# Mutating a minibinder against a Candida Orf172 domain protein

The target is the Bacteriophage T5 Orf172 DNA-binding domain-containing protein from Candida.

Target sequence: MPSKYQCNGITTKGARCRMKCDTPDGYCKYHHTQQPKPKPKPKPKPNQPNNNTGYIYMYTMSNFLNPPKDWNFKVKNLPGASKRDQWVDFNSKKSPYILVKIGMTTQTPRTRIRQWQEKCHHDLTNVGPPNRHLIKKKEHGWLKLFMCLTIQDPEYARWRNEGFYCRNLKLVELTIHRELHGRYGKGDVYCVGCLQENARDRKGDNSSLFGSSYNVHVEWFLIPKRDIDLVYRLIDTTCVHLG

Starting binder sequence: SDEDEEHEAEQRRLRALNRRFAREALPRVRRYLRWKRSGRVSPAEKRQLEREFNALRRRHKRRLRRGLSPSTARQRIELLDAFLKEFFKALRKL

Folding the sequences together gives this model.
Amino acid sequence: MPSKYQCNGITTKGARCRMKCDTPDGYCKYHHTQQPKPKPKPKPKPNQPNNNTGYIYMYTMSNFLNPPKDWNFKVKNLPGASKRDQWVDFNSKKSPYILVKIGMTTQTPRTRIRQWQEKCHHDLTNVGPPNRHLIKKKEHGWLKLFMCLTIQDPEYARWRNEGFYCRNLKLVELTIHRELHGRYGKGDVYCVGCLQENARDRKGDNSSLFGSSYNVHVEWFLIPKRDIDLVYRLIDTTCVHLG
Amino acid sequence: SDEDEEHEAEQRRLRALNRRFAREALPRVRRYLRWKRSGRVSPAEKRQLEREFNALRRRHKRRLRRGLSPSTARQRIELLDAFLKEFFKALRKL
């Protein structure tokens, strides 16, 4: 079939090439190197994994595990609360719940948590399976810890380097967050502690949460302490099946 | 994959380390339990048990570091130290 279109190449003299080619945006064989490299378009290929590999990890503020005296902490959107969109006191020591961040990283979880500590100026504690005893209140003292040392905890296939190893990090994190939102509610839990640090900046009005100069902690999950092993299982299973 | 095989091998080693710790620690825990029931223990006996557990702590830390990845060994060492901290509190109250 005869070629119908003029080449879009530029000769060394700066003129458009007069050769023919098969497409209106095409280039002849002598100027194909001038063809713009096609950028890969995002193509939905549901059976191809995402290239991001790393860890799903979990942390909380260390003060949620051992709160200082007089530490006033407010949250909103607690499950079952009758007063939605209102700040209420949250006593992490007496609550059957804990606030947990669940994120992803291509670094190690220890490195990423340290970076968050530097940015938010709060001590953070990894609350993955080896630290489950910090979440579940125990009157057992040493016996629970002894059993952890002598009887292997439920195996988590992906637990390594203080996180859950997986590929397809974004898909895995999204899936975990979707499941947790369905089970425990949306991640609109806010903490007033970070607002108090911004209030020390002399910016004046503290009447608005959104007037602060630092990011409000969003995407905290309010997890029943008794469910933490189910949450570990959910994360591990999701990493195995999708990652 | 090679990473999954290495993880499974490490889990086998961790189970063996747990069994080793249990074999060495259980007689000492049983000694504490007998003292707690009887109400009869001397300060010298308590100090001896602490020495035995501190020796076991040192041996087990070496085994953990030798047999496990650094991050896994660190997690297990932290758990071991937490256990002994709480156990020694209980022992001193006898």

All structures and binding outcomes here are computational predictions, and none has been measured.

## Candidate 1: Glu86Arg

Is there any binding penalty from Glu86Arg in the binder's third helix?

Result: None is predicted, and no bonus either. Arginine lies against the target's Trp142 and Leu145 just as glutamate does, perhaps because both have a hydrocarbon stem. Added contacts between the binder's first helix and the target's Asp153 and Pro154 bring no clear gain. The starting design remains the incumbent.

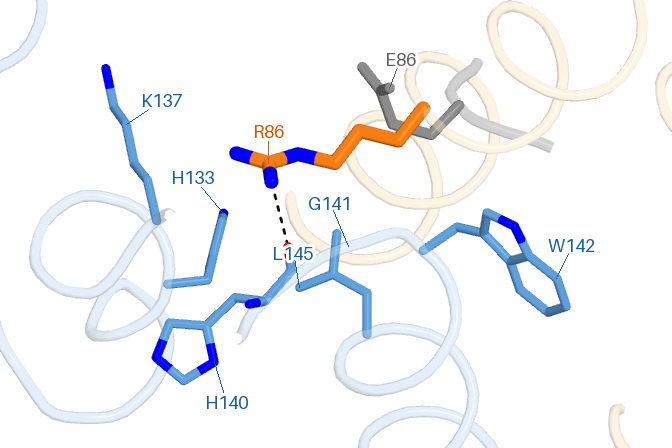
Glu86Arg, with the old side chain in gray, the new one in orange and target residues, including Trp142 and Leu145, in blue. Each close-up shows one of several predicted models, with close polar atoms joined by dashes; the text follows the consensus of the predictions, so the two can differ.

## Candidate 2: Ser71Leu

What is the verdict on Ser71Leu, in the same helix?

Result: Neutral, with predicted binding unchanged. Serine's hydrogen bond to the target's Asn161 gives way to leucine resting against neighbouring Glu162, and the binder's Glu3 settles against the target's Tyr165. The gains may simply offset the loss. Serine stays.

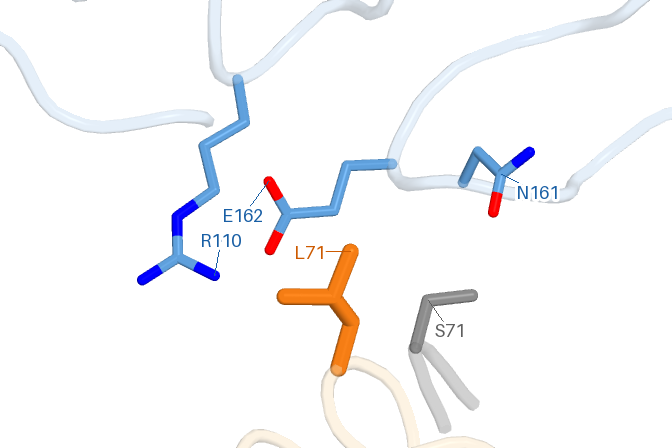
Ser71Leu beside the target's Arg110, Asn161 and Glu162.

## Candidate 3: Gln11Arg

Is Gln11Arg, in the binder's first helix, tolerated without loss of affinity?

Result: Yes, predicted affinity holds about level. Glutamine hydrogen-bonds to the target's Gln152, whereas arginine only grazes Gln152, Glu155 and Ala157. The original bond appears dispensable, but the mutation offers no advantage and is dropped.

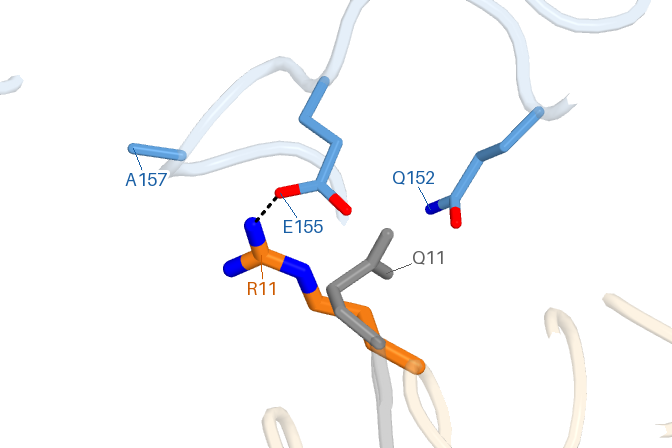
Gln11Arg with the target's Gln152, Glu155 and Ala157.

## Candidate 4: Arg76Leu

Does the Arg76Leu variant, altered in the third helix, hold the target more tightly?

Result: Seemingly not; its modelled grip stays similar. Arginine donates a hydrogen bond to the backbone of the target's Cys148. Leucine cannot, and merely brushes Leu149. In this background the loss has little apparent cost, and the incumbent stands.

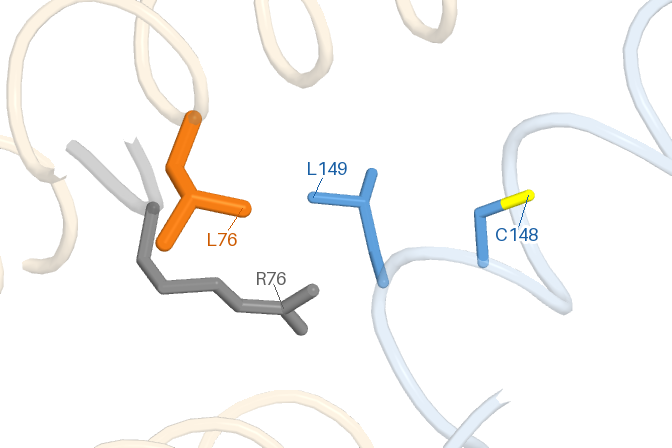
Arg76Leu next to the target's Cys148 and Leu149.

## Candidate 5: Ala90Pro

Can the Ala90Pro variant out-bind the incumbent?

Result: No, the prediction is a tie. Both residues make only glancing contact with the target's Trp142. Proline usually disrupts a helix, but this close to the end of the binder's third helix there may be little to disturb. Alanine is retained.

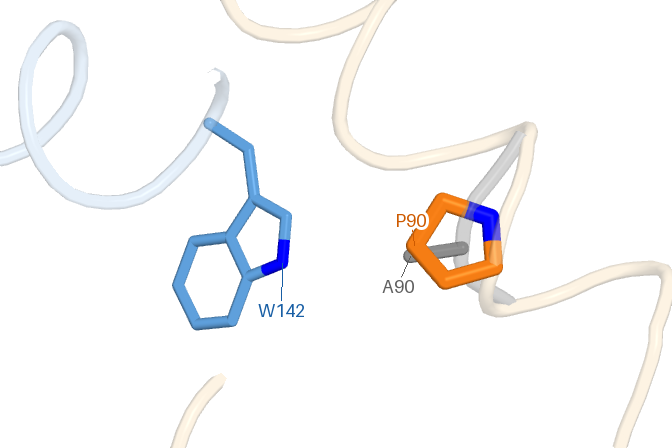
Ala90Pro near the target's Trp142, with the old binder laid onto the new pose.

## Candidate 6: His7Phe

After His7Phe in the first helix, does the binder bind more or less avidly?

Result: Apparently neither; computed binding looks unchanged. Histidine touches the target's Ala157 and Arg160 and hydrogen-bonds to the Ala157 backbone. Phenylalanine keeps only the Arg160 contact, and the binder's Arg74 loses its salt bridge to the target's Glu162. The contacts do not explain why these losses cost so little. Histidine stays.

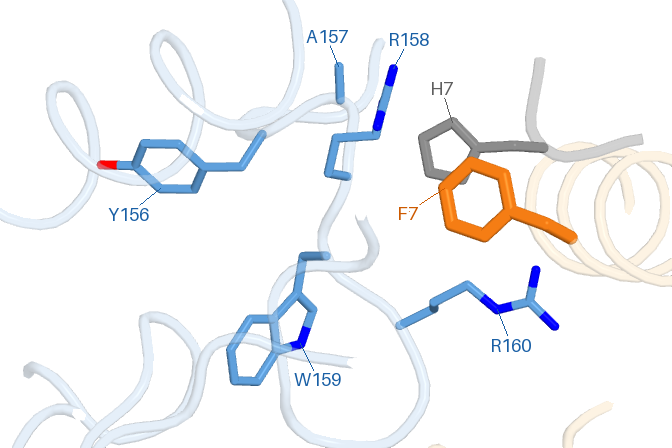
His7Phe beside the target's Tyr156 to Arg160 stretch.

## Candidate 7: Gln11Ser

Does Gln11Ser carry a binding penalty?

Result: Neither a penalty nor a bonus is predicted. The short serine gives up the hydrogen bond to the target's Gln152 and barely reaches Asn161. As with arginine here, losing that bond makes little difference, which suggests a permissive position. The incumbent is unchanged.

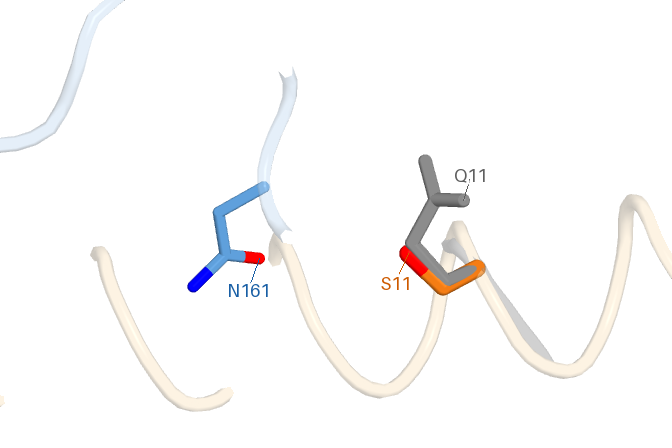
Gln11Ser and the target's Asn161, with the old binder superimposed on the new pose.

## Candidate 8: Gln75Glu

What is the verdict on Gln75Glu, in the third helix?

Result: Favourable, as predicted binding improves. Glutamate keeps glutamine's contacts with the target's Pro130 and Trp159, including the hydrogen bond to Trp159, but no longer lies against Glu162. Elsewhere, the binder's Asn18 gains a hydrogen bond to the backbone of the target's Ile151.

A carboxylate is a strong acceptor and may suit the tryptophan's ring NH better than an amide does, though the distant new bond could also contribute. This candidate becomes the incumbent.

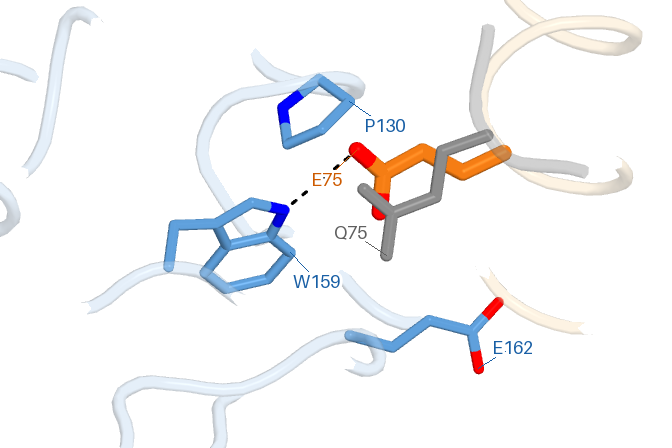
Gln75Glu with the target's Pro130, Trp159 and Glu162.

## Candidate 9: Arg37Lys

Is affinity preserved with Arg37Lys, in the first helix?

Result: Yes, it is predicted to stay about the same. Neither residue makes lasting contact with the target, and the positive charge is conserved, so little at the interface has reason to change. The mutation is not kept.

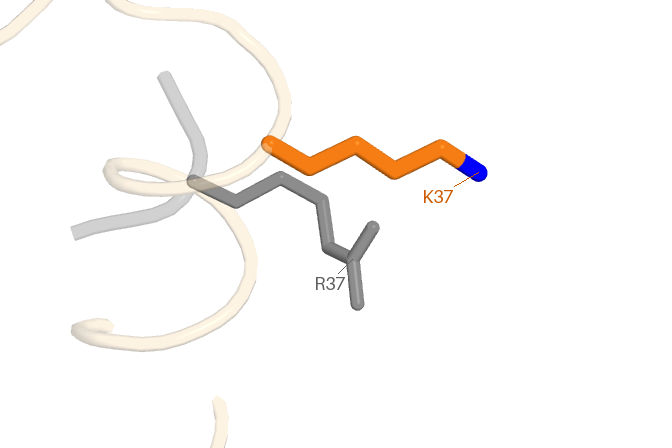
Arg37Lys, with no target residue close enough to be drawn.

## Candidate 10: Glu45Gln

Does the Glu45Gln variant grip the target more tightly?

Result: Seemingly not; the computed grip is much the same. This position in the binder's second helix has no stable contact with the target before or after, which probably explains why removing its charge matters little. Glutamate remains.

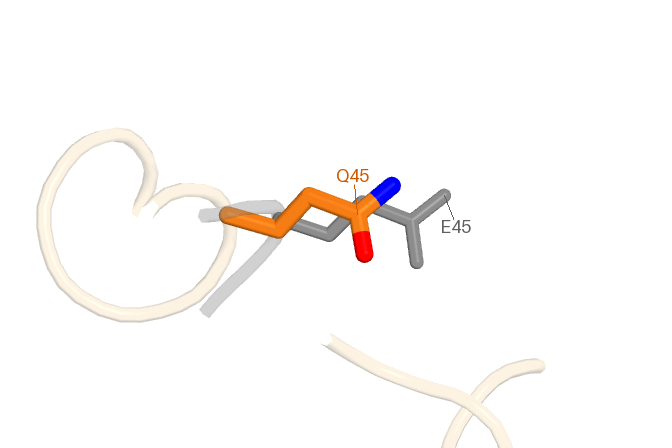
Glu45Gln, with no target residue near enough to appear.

## Candidate 11: Glu86Arg with Glu75 in place

Can Glu86Arg out-bind the incumbent, which now carries Glu75?

Result: Yes, in the prediction it can. Arginine preserves the contacts with the target's Trp142 and Leu145, and now also lies against Gly141 and hydrogen-bonds to the His140 backbone. The binder's Ser71 picks up a contact with the target's Glu162.

Arginine can donate to a backbone carbonyl where glutamate cannot, a plausible source of the gain. That bond is absent in candidate 1, so the benefit seems to depend on the background. The new incumbent carries Glu75 and Arg86.

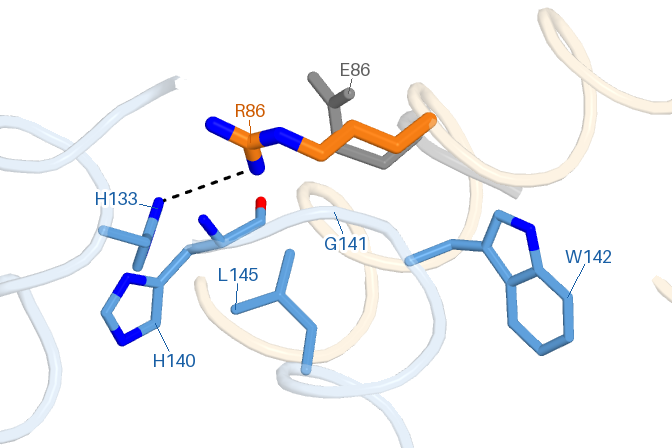
Glu86Arg among the target's His133, His140, Gly141, Trp142 and Leu145.

## Candidate 12: Arg15Pro

Does Arg15Pro make the binder more or less avid?

Result: Far less avid, according to the model. Proline still touches the target's Gln152, as arginine does, while contact with the target's Glu162 passes from the binder's Ser71 to Glu75. These shifts hardly explain so large a drop. More likely, proline, which lacks a backbone NH, strains the first helix well inside its length, unlike at position 90 near the chain's end. Arginine stays.

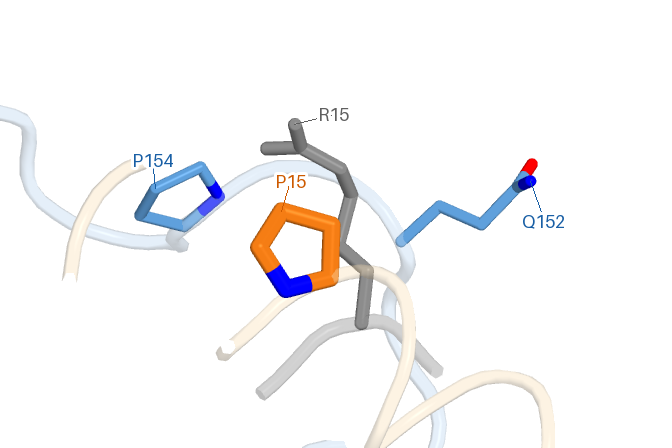
Arg15Pro beside the target's Gln152 and Pro154.

## Candidate 13: Asp4Gln

Is there a binding cost to Asp4Gln, at the start of the first helix?

Result: Yes, a penalty is predicted. Aspartate in the incumbent only skims the target's Arg160, as does glutamine, and the binder's Ser71 loses its contact with the target's Glu162. Asp4 forms a salt bridge with Arg160 in the starting design, so its charge may supply an attraction that neutral glutamine lacks. The mutation is dropped.

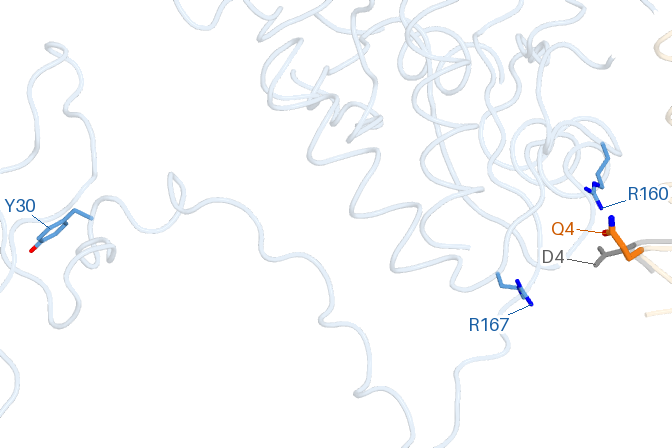
Asp4Gln with the target's Tyr30, Arg160 and Arg167.

## Candidate 14: Arg76Leu with Glu75 and Arg86 in place

What is the verdict on Arg76Leu in the present incumbent?

Result: Strongly unfavourable, with much weaker predicted binding. Arg76 now hydrogen-bonds to the backbones of the target's Cys148 and Leu149 and rests against Leu149. Leucine forfeits those bonds and barely meets Leu149, and a new contact between the binder's Leu79 and the target's Leu145 does not compensate.

The same mutation is neutral in candidate 4, where arginine is less engaged, so Arg76 seems to have become an anchor. It is retained.

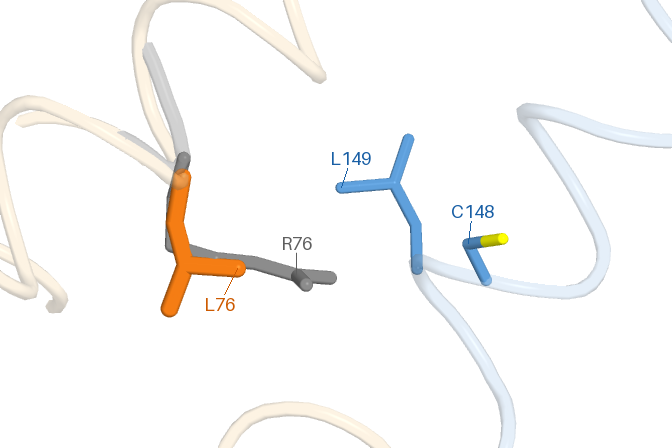
Arg76Leu beside the target's Cys148 and Leu149.

## Candidate 15: Phe87Leu

Is Phe87Leu, in the third helix, tolerated without loss of affinity?

Result: Yes, and predicted affinity even improves. Both side chains sit against the target's Trp142, so the contacts alone do not explain the gain. The smaller leucine may fit the indole ring more comfortably while keeping the patch hydrophobic. This candidate becomes the incumbent.

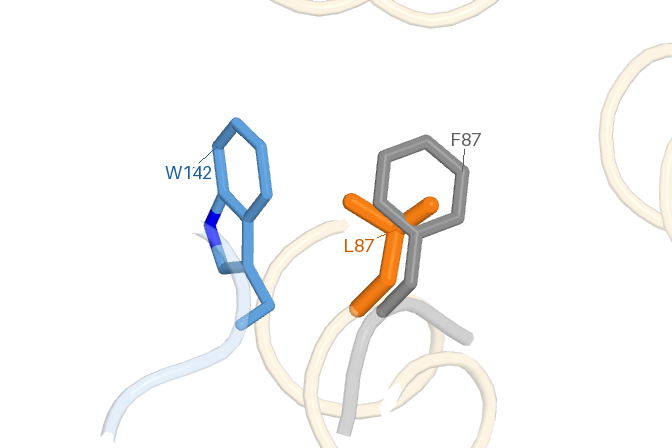
Phe87Leu against the target's Trp142.

## The final design

The best design combines Gln75Glu, Glu86Arg and Phe87Leu. It is predicted to bind far better than the starting design, and its interface is modelled with confidence.

Final binder sequence: SDEDEEHEAEQRRLRALNRRFAREALPRVRRYLRWKRSGRVSPAEKRQLEREFNALRRRHKRRLRRGLSPSTARERIELLDAFLKRLFKALRKL

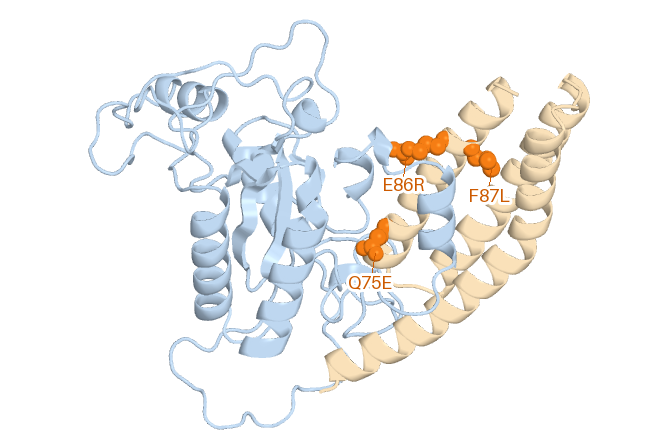
The whole final complex, with the target in pale blue, the binder in pale orange and side chains that differ from the start as orange spheres.

## What this target wants from a binder

The predictions favour hydrophobic cover for the target's Trp142, Leu145, Phe146 and Leu149. The binder supplies it through Phe21, Ala25, Leu26, Val29, Tyr32 and Leu33 on its first helix, and Leu79, Leu80, Phe83 and Leu87 on its third. Of these, only position 87 is varied here, and leucine is preferred to phenylalanine.

Around that patch, they favour well-matched polar side chains on the binder: glutamate at 75 for the target's Trp159, arginine at 76 for the Cys148 and Leu149 backbones, arginine at 86 for the His140 backbone and His133, and aspartate at 4 for Arg160. The binder's Asn18 also bonds to the target's Ile151 backbone, although it is never mutated.

They argue against proline at 15, against neutral glutamine at 4, and against leucine at 76 once Glu75 and Arg86 are present. Binder positions 7, 11, 37, 45, 71 and 90 accept the mutations tried without predicted gain. A neutral outcome holds only for its own background, however, as positions 76 and 86 both show.